Designing a minibinder against ATP phosphoribosyltransferase

The surface in question, on ATP phosphoribosyltransferase from Marinobacter nauticus, spans loops, helices and strands and mixes charged with nonpolar side chains. The binder has 72 residues.

Target: MTDSITIALSKGRILEETLPLLAEAGIELVDDVKKSRKLVFPTTDPNVRILIIRATDVPTYVQYGGADLGVTGKDVLMEHGGDGLYEPLDLNISRCRLMTAGKKGEQPPAGRIRVATKFVNLARRYYAAQGRQADIIKLYGAMELAPILNLADEIVDIVDTGNTLKANGLEPRELIDHISSRLVVNRASMKMKHGQINPIIEKMSAAVERRRDS

Starting binder: DDDDEDEDEEEILAALRRYLRAQGVDFDDFWALMFNRYYGSDGRYADDDAEYFIETLRSILKMILKLLRQQQ

Computed backbone of the complex, before any changes:
């Protein structure tokens, strides 16, 4: 098999925690990604290269074949919807919680609620499932500002320790889901490049299992 | 239409300051939260952080201006 394989990753925690798993499959970066403005990086496997893009763009790139594989959070995948993707492996990394949150000591309104989030589709589904009418306000970051400025009653955001919420006079309210990073594969690539992709999945899966056991 | 905010810059900043005051939020604290969130306290930042800062600020300003216009 000589087909080129492109793996989409994002800088930050996902990259740092994915790289050891890829190394178990013989795939290691040879350049310093953090100090480079390049988007495409070679690896120790001449048939495999890394594409560095935003985590929120990974599902779209994989869906449409800009990358054969990708790693992103389950929250991002839930927001995207998952069309055209095969999700063979939970990497069990970058674990966090997707939660609602609001001002400490305040109750959300009984009726229509204003909700700030970057996860518009996810939030719309969550509140609809609860029988709640929600006005969803898209923000790209600093979700804490919306309740602080009285522009929203609640936020939907990723919560790790809760310290950021507490520092800003907010508190978590309801758990929506537990989040970890997932490996995703372009459906066509899974069929066309099966011989190259399956070994990567198998070796990464074994690495994930070893990390759980140790 | 991407220049509309430039033409009204002083009025927009005044509206922002008025709204923050009405909510009991210090302007410098607001700016520090925005700045530290996207550029970090040690001065480190990335291209994605700068984009998030601009889009978040734009979204907040649009909501504030809409609310202020409805009060007239």
């Amino acid at each position: 098999m000589t087909d080129s394989i492109t793996i989409a990753l994002s800088k930050g925690r996902i990259l740092e925690e994915t790289l050891p798993l890829l190394a178990e499959a013989g795939i290691e970066l040879v350049d310093d990604v953090k100090k480079s403005r390049k988007l495409v990086f070679p690896t120790t496997d001449p048939n495999v290269r890394i594409l560095i893009i935003r985590a929120t763009d990974v599902p779209t790139y994989v869906q449409y074949g800009g990358a054969d594989l990708g790693v992103t959070g389950k929250d991002v995948l839930m927001e995207h919807g998952g069309d055209g993707l095969y999700e063979p492996l939970d990497l069990n990394i970058s674990r966090c919680r997707l939660m609602t949150a609001g001002k400490k000591g305040e109750q959300p309104p009984a009726g229509r609620i204003r909700v700030a989030t970057k996860f518009v589709n996810l939030a719309r589904r969550y509140y609809a499932a609860q029988g709640r009418q929600a006005d969803i306000i898209k923000l790209y970051g600093a979700m804490e500002l919306a309740p602080i400025l009285n522009l929203a009653d609640e936020i939907v955001d990723i919560v790790d320790t809760g310290n950021t919420l507490k520092a800003n006079g907010l508190e978590p309210r309801e758990l929506i889901d537990h989040i970890s990073s997932r490996l995703v594969v372009n459906r066509a690539s899974m069929k066309m490049k099966h011989g190259q992709i399956n070994p990567i999945i198998e070796k990464m899966s074994a690495a994930v299992e070893r990390r759980r056991d140790s | 239409d991407d220049d509309d905010e430039d033409e009204d810059e002083e009025e927009i900043l005044a509206a922002l300051r008025r709204y923050l005051r009405a909510q009991g939020v210090d302007f410098d604290d607001f700016w520090a939260l925005m700045f530290n969130r996207y550029y970090g306290s040690d001065g480190r930042y990335a291209d994605d952080d700068a984009e998030y800062f601009i889009e978040t600020l734009r979204s907040i300003l649009k909501m504030i201006l809409k609310l202020l216009r409805q009060q007239q």

All structures here are modeled, and every statement about binding is a prediction from those models, not a measurement. Each mutant is built on the current lead, initially the starting binder, which has no reliable placement on the target. Changes always refer to binder positions.

The first mutant changes G to L at loop position 43, and S to T at 59 and M to L at 63 in helix 3. Predicted binding is essentially unchanged, and the lead stays. T59 rests on target L139 and L63 on target I137 and L151, while L43 finds no lasting partner. These nonpolar contacts seem insufficient alone.

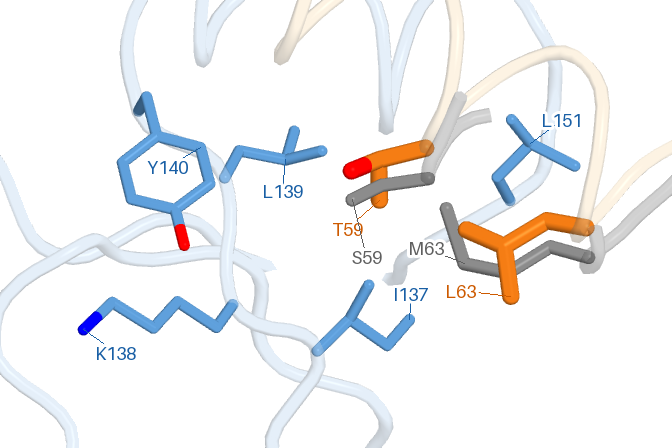
Changes M63L and S59T near target I137, L139 and L151, with old side chains gray, new ones orange and target residues blue. Each close-up shows one of several predicted models, with close polar atoms joined by dashes; the text goes by what most predictions agree on, which may be fewer bonds.

Next come F to Y at position 30, L to Y at 33 and R to K at 37, in helix 2, with D to A at loop position 47. The mutant ranks lower. Neither it nor the lead docks reliably, so contacts offer no explanation.

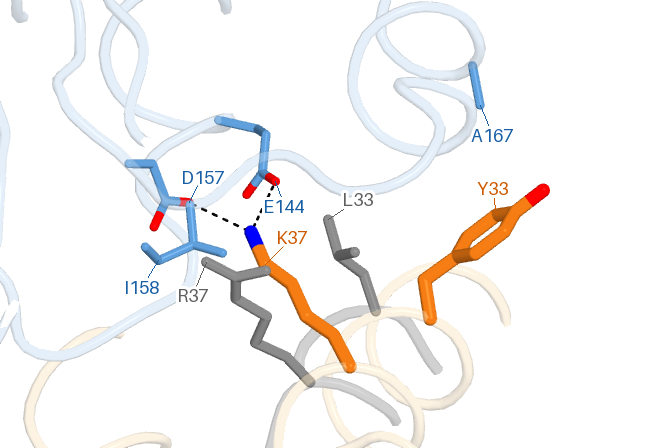
Changes R37K and L33Y, superposed near target E144, D157 and I158.

Another mutant pairs Y to E at position 19, in helix 1, with R to K at 37, Y to W at 38 and D to A at 47. It underperforms in silico. Its placement remains uncertain, leaving the cause open.

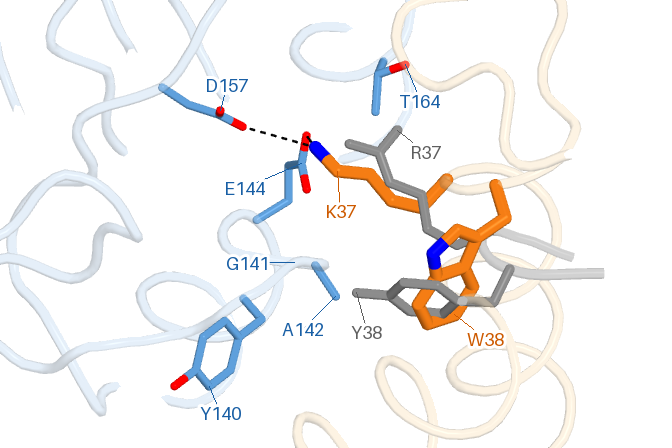
Changes R37K and Y38W near target Y140, A142 and E144.

D to Y at loop position 48 accompanies E to P at 51 and I to F at 64, in helix 3. This mutant is predicted to bind worse and has no settled pose. Proline might disturb the helix, but no contacts test that idea.

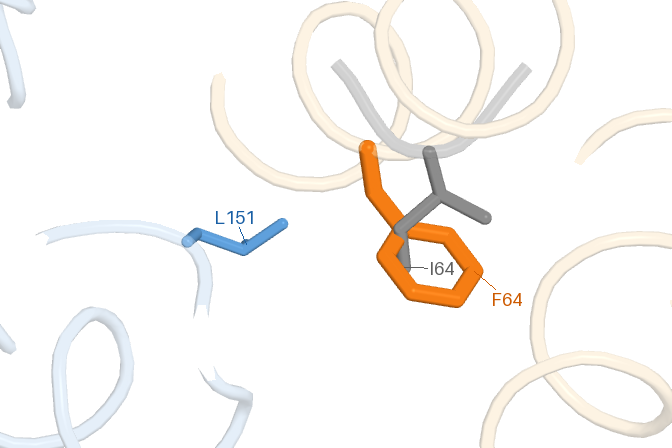
Change I64F near target L151.

G to L at position 43 returns with Y to D at 52 and L to W at 67, both in helix 3. Predicted binding is greatly improved, and this becomes the current lead. D52 forms a salt bridge with target R54 and lies against target Y140, whereas L43 and W67 make no persistent contact. Charge pairing is a plausible cause, although no mutant isolates it.

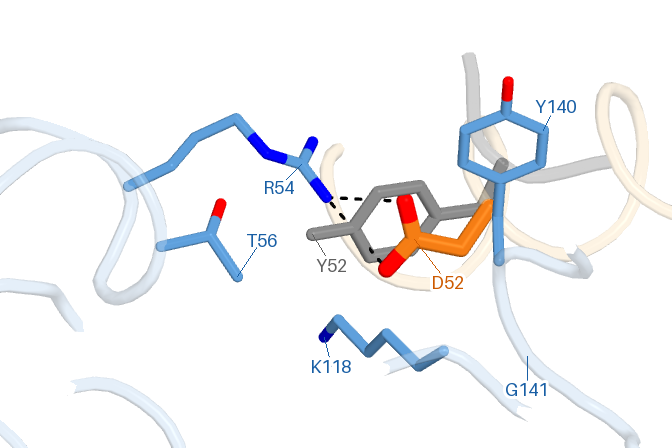
Change Y52D near target R54, K118 and Y140.

The next changes are R to Y at position 37, D to R at 52 and I to T at 60. Binder R37 pairs with target E144, D52 with target R54, and I60 touches target L145, L149 and L151. The mutant ranks far lower and loses its defined pose. Charge repulsion at R54 or a polar group among the leucines could be responsible.

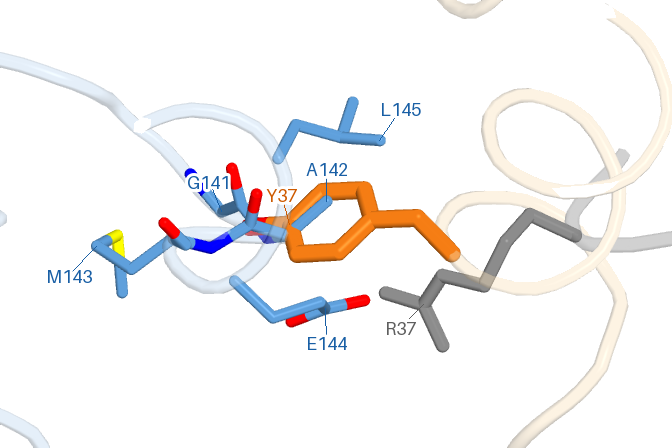
Change R37Y overlaid on the lead's pose near target A142 and E144.

Q to G at position 23 and F to R at 30 join E to Y at 55 and T to Y at 56. The old residues respectively touch target N150, L149, Y140 and the L139 to G141 loop, whose backbone T56 hydrogen-bonds. The set is predicted to destabilize the complex severely, and docking becomes uncertain. Arginine probably suits the leucine poorly, and tyrosine may crowd the loop.

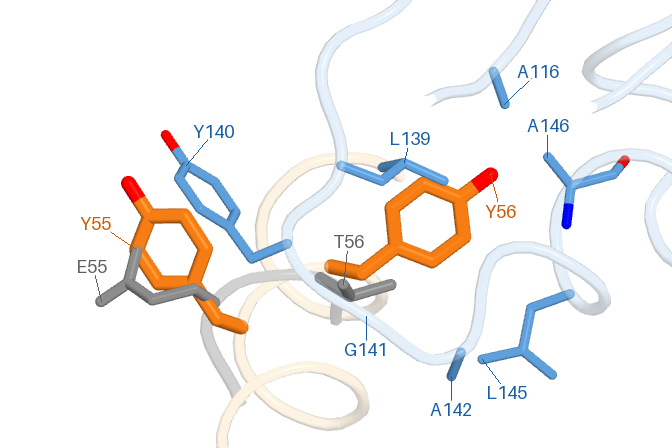
Changes T56Y and E55Y overlaid on the lead's pose near target L139, Y140 and G141.

Now Y goes to G at position 19, R to Q at 37, E to A at 55 and I to V at 60. Binder Y19 hydrogen-bonds to the target L149 backbone and touches L151; the others meet target E144, Y140 and the leucines. Predicted binding is sharply reduced, with no dependable pose. Every side chain shrinks, suggesting too much packing is lost.

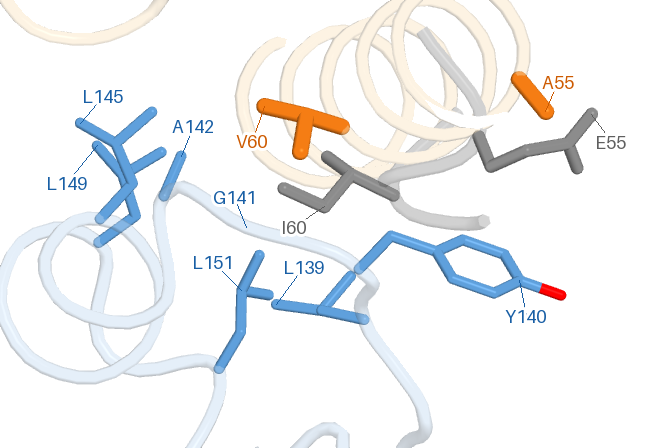
Changes I60V and E55A near target Y140, L145, L149 and L151.

L to V at position 33 comes with D to F at 52, S to E at 59 and M to I at 63. Binder L33 touches target I148, D52 pairs with R54, S59 grazes K138 to Y140, and M63 covers I137 and L151. The mutant is predicted to bind far worse and cannot be placed reliably. Losing the aspartate is again one suspect among several.

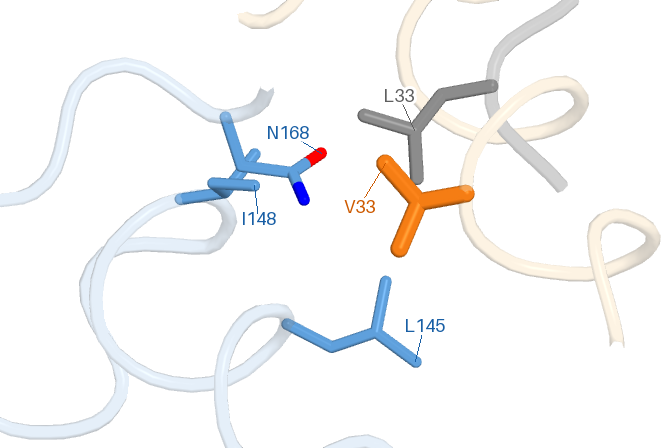
Change L33V near target L145, I148 and N168.

Helix 2 takes L to I at position 33, R to S at 37 and Y to F at 38. Binder L33 contacts target I148, R37 contacts A142 and E144, and Y38 has no regular partner. The mutant outperforms the lead in silico and replaces it. I33 meets target E144 and L145, S37 hydrogen-bonds to the A142 backbone, and F38 settles on Y140 and G141. Binder L20 and V25 also reach target L149. A closer fit may outweigh the salt bridges lost from binder 37, 48 and 51.

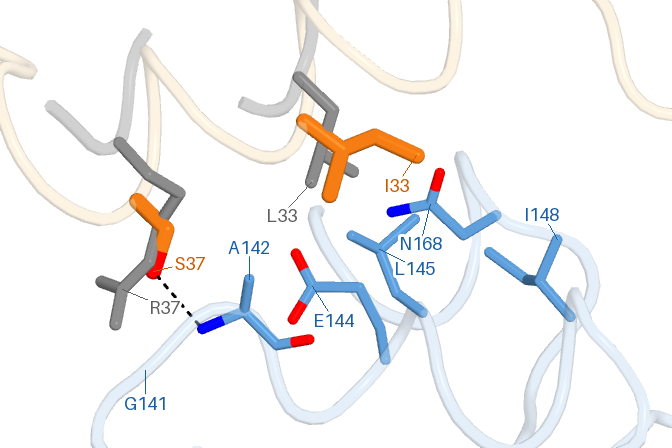
Changes L33I and R37S, superposed near target A142, E144 and L145.

V to T at position 25 and R to K at 44, both in loops, accompany I to V at 60 and M to A at 63. Binder R44 pairs with target D75 and bonds to the R13, I14 and S94 backbones; the others cover target I137, L145, I148, L149 and L151. The mutant ranks far lower, without a trustworthy pose. Thinner nonpolar packing may be responsible, and lysine keeps the charge but not arginine's hydrogen-bonding geometry.

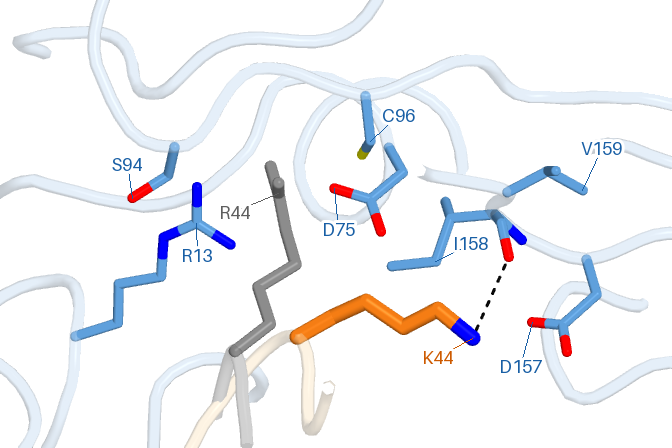
Change R44K near target R13, D75, S94 and C96.

The following mutant has F to Y at position 27, D to K at 42 and A to D at 46. Binder F27 has no stable contact, D42 pairs with target R13, and A46 bonds to the K11 backbone. Predicted binding is reduced. D46 gains salt bridges to target R54 and K118, but Y27 and K42 lack partners, and binder L43 and R44 lose their backbone bonds to R13. The charge reversal may dislodge the loop.

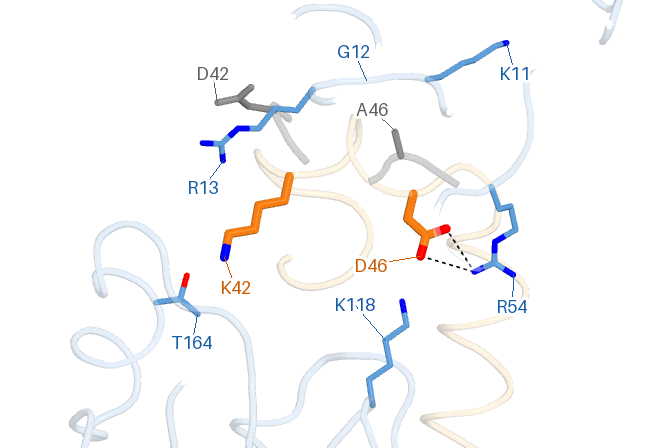
Changes A46D and D42K near target K11, R13, R54 and K118.

Y to Q at position 19 is combined with F to D at 38 and L to A at 43. Binder Y19 lies on target L149 and L151, F38 on Y140 and G141, and L43 bonds to R13 backbone to backbone. The combination is predicted to destabilize the complex strongly, and no clear pose survives. Replacing the aromatic rings with polar groups likely sacrifices packing.

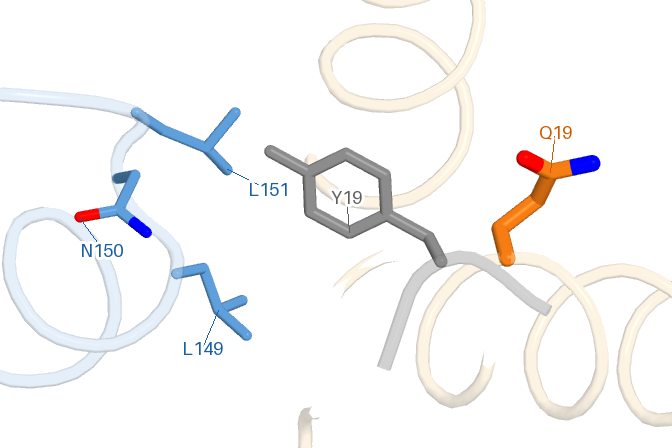
Change Y19Q overlaid on the lead's pose near target L149, N150 and L151.

Next are V to L at position 25, S to N at 37, R to I at 44 and D to L at 47. The old residues respectively engage target I148 and L149, the A142 backbone, D75 and its surroundings, and R54 and the A55 backbone. The mutant underperforms badly in silico. L25 keeps only L149, N37 loses the hydrogen bond, and L47 merely brushes target K118 and Y140. I44 retains the bonds to R13 and I14 but cannot pair with D75. Added nonpolar contact apparently fails to replace these polar interactions.

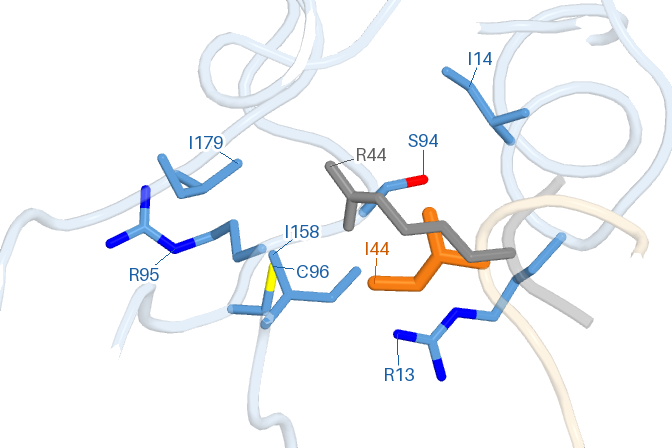
Change R44I near target R13, I14, C96 and I158.

A to D at position 46 is retried with S to T at 59, M to L at 63 and W to I at 67. Binder A46 holds the target K11 backbone, S59 skims K138 and L139, M63 covers I137 and L151, and W67 has no consistent contact. The mutant is predicted to bind better and becomes the current lead. D46 and L63 preserve the earlier contacts, T59 rests on target L139, and binder I64 reaches L151, which I67 grazes. Snugger helix 3 packing may explain the gain, though the changes at 59 and 63 brought none in the first mutant.

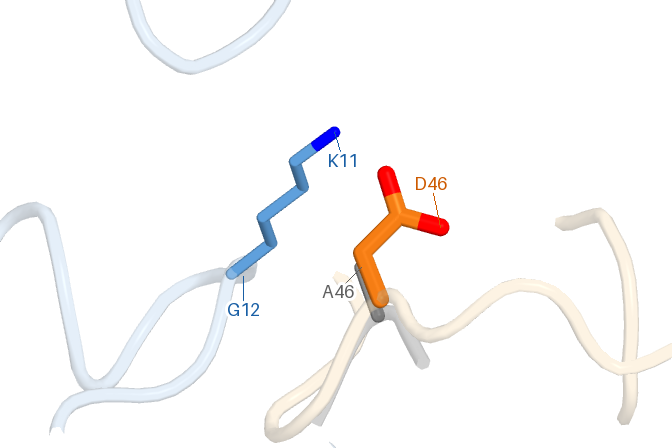
Change A46D near target K11 and G12.

R to A at position 21 and Y to F at 39 alter residues without steady target contacts, while E to Q at 55 alters one touching target Y140. The mutant ranks lower. A21 and F39 remain unengaged and Q55 still touches Y140, so local contacts do not explain this. Elsewhere, binder D48 gains a salt bridge to target R54 while D42 loses its hold on R13, suggesting a loop shift.

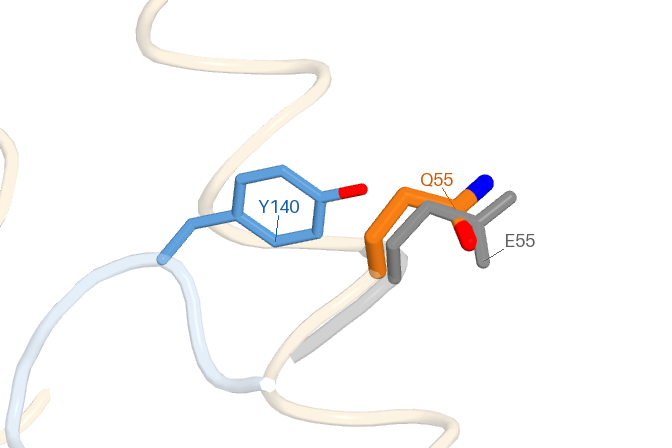
Change E55Q near target Y140.

The best design is the lead carrying D46, T59, L63 and I67, along with the earlier I33, S37, F38, L43 and D52. It ranks far above the start, with a confidently modeled interface.

Final binder: DDDDEDEDEEEILAALRRYLRAQGVDFDDFWAIMFNSFYGSDLRYDDDDAEDFIETLRTILKLILKILRQQQ

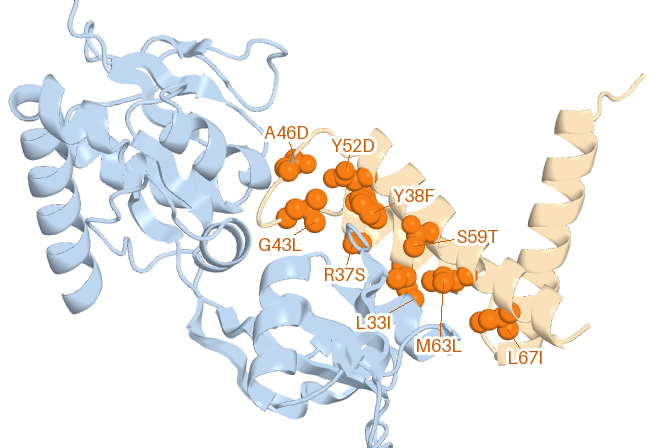
The whole final complex, with the target pale blue, the binder pale orange and side chains differing from the start as orange spheres.

The predictions favor nonpolar cover for target I137, L145, I148, L149 and L151, supplied by binder Y19, L20, V25, F30, I33, M34, I60, L63 and I64. Along target L139 to A142, they favor an aromatic ring at binder 38, threonine at 59, and small hydroxyl side chains at 37 and 56 that bond to the backbone.

On the charged side, they favor aspartates at binder 49 and 52 for target R54, aspartate at 42 for R13, and arginine at 44 for D75. The binder loop from 42 to 47 also bonds to the target backbone, with Y45 against target I14, A55 and V76.

The models disfavor sets of changes that put positive charge opposite target R13 or R54, remove the arginine facing D75, or thin out or add polarity to the cover over the leucines. Because changes always came in groups, these preferences for individual positions remain inferences.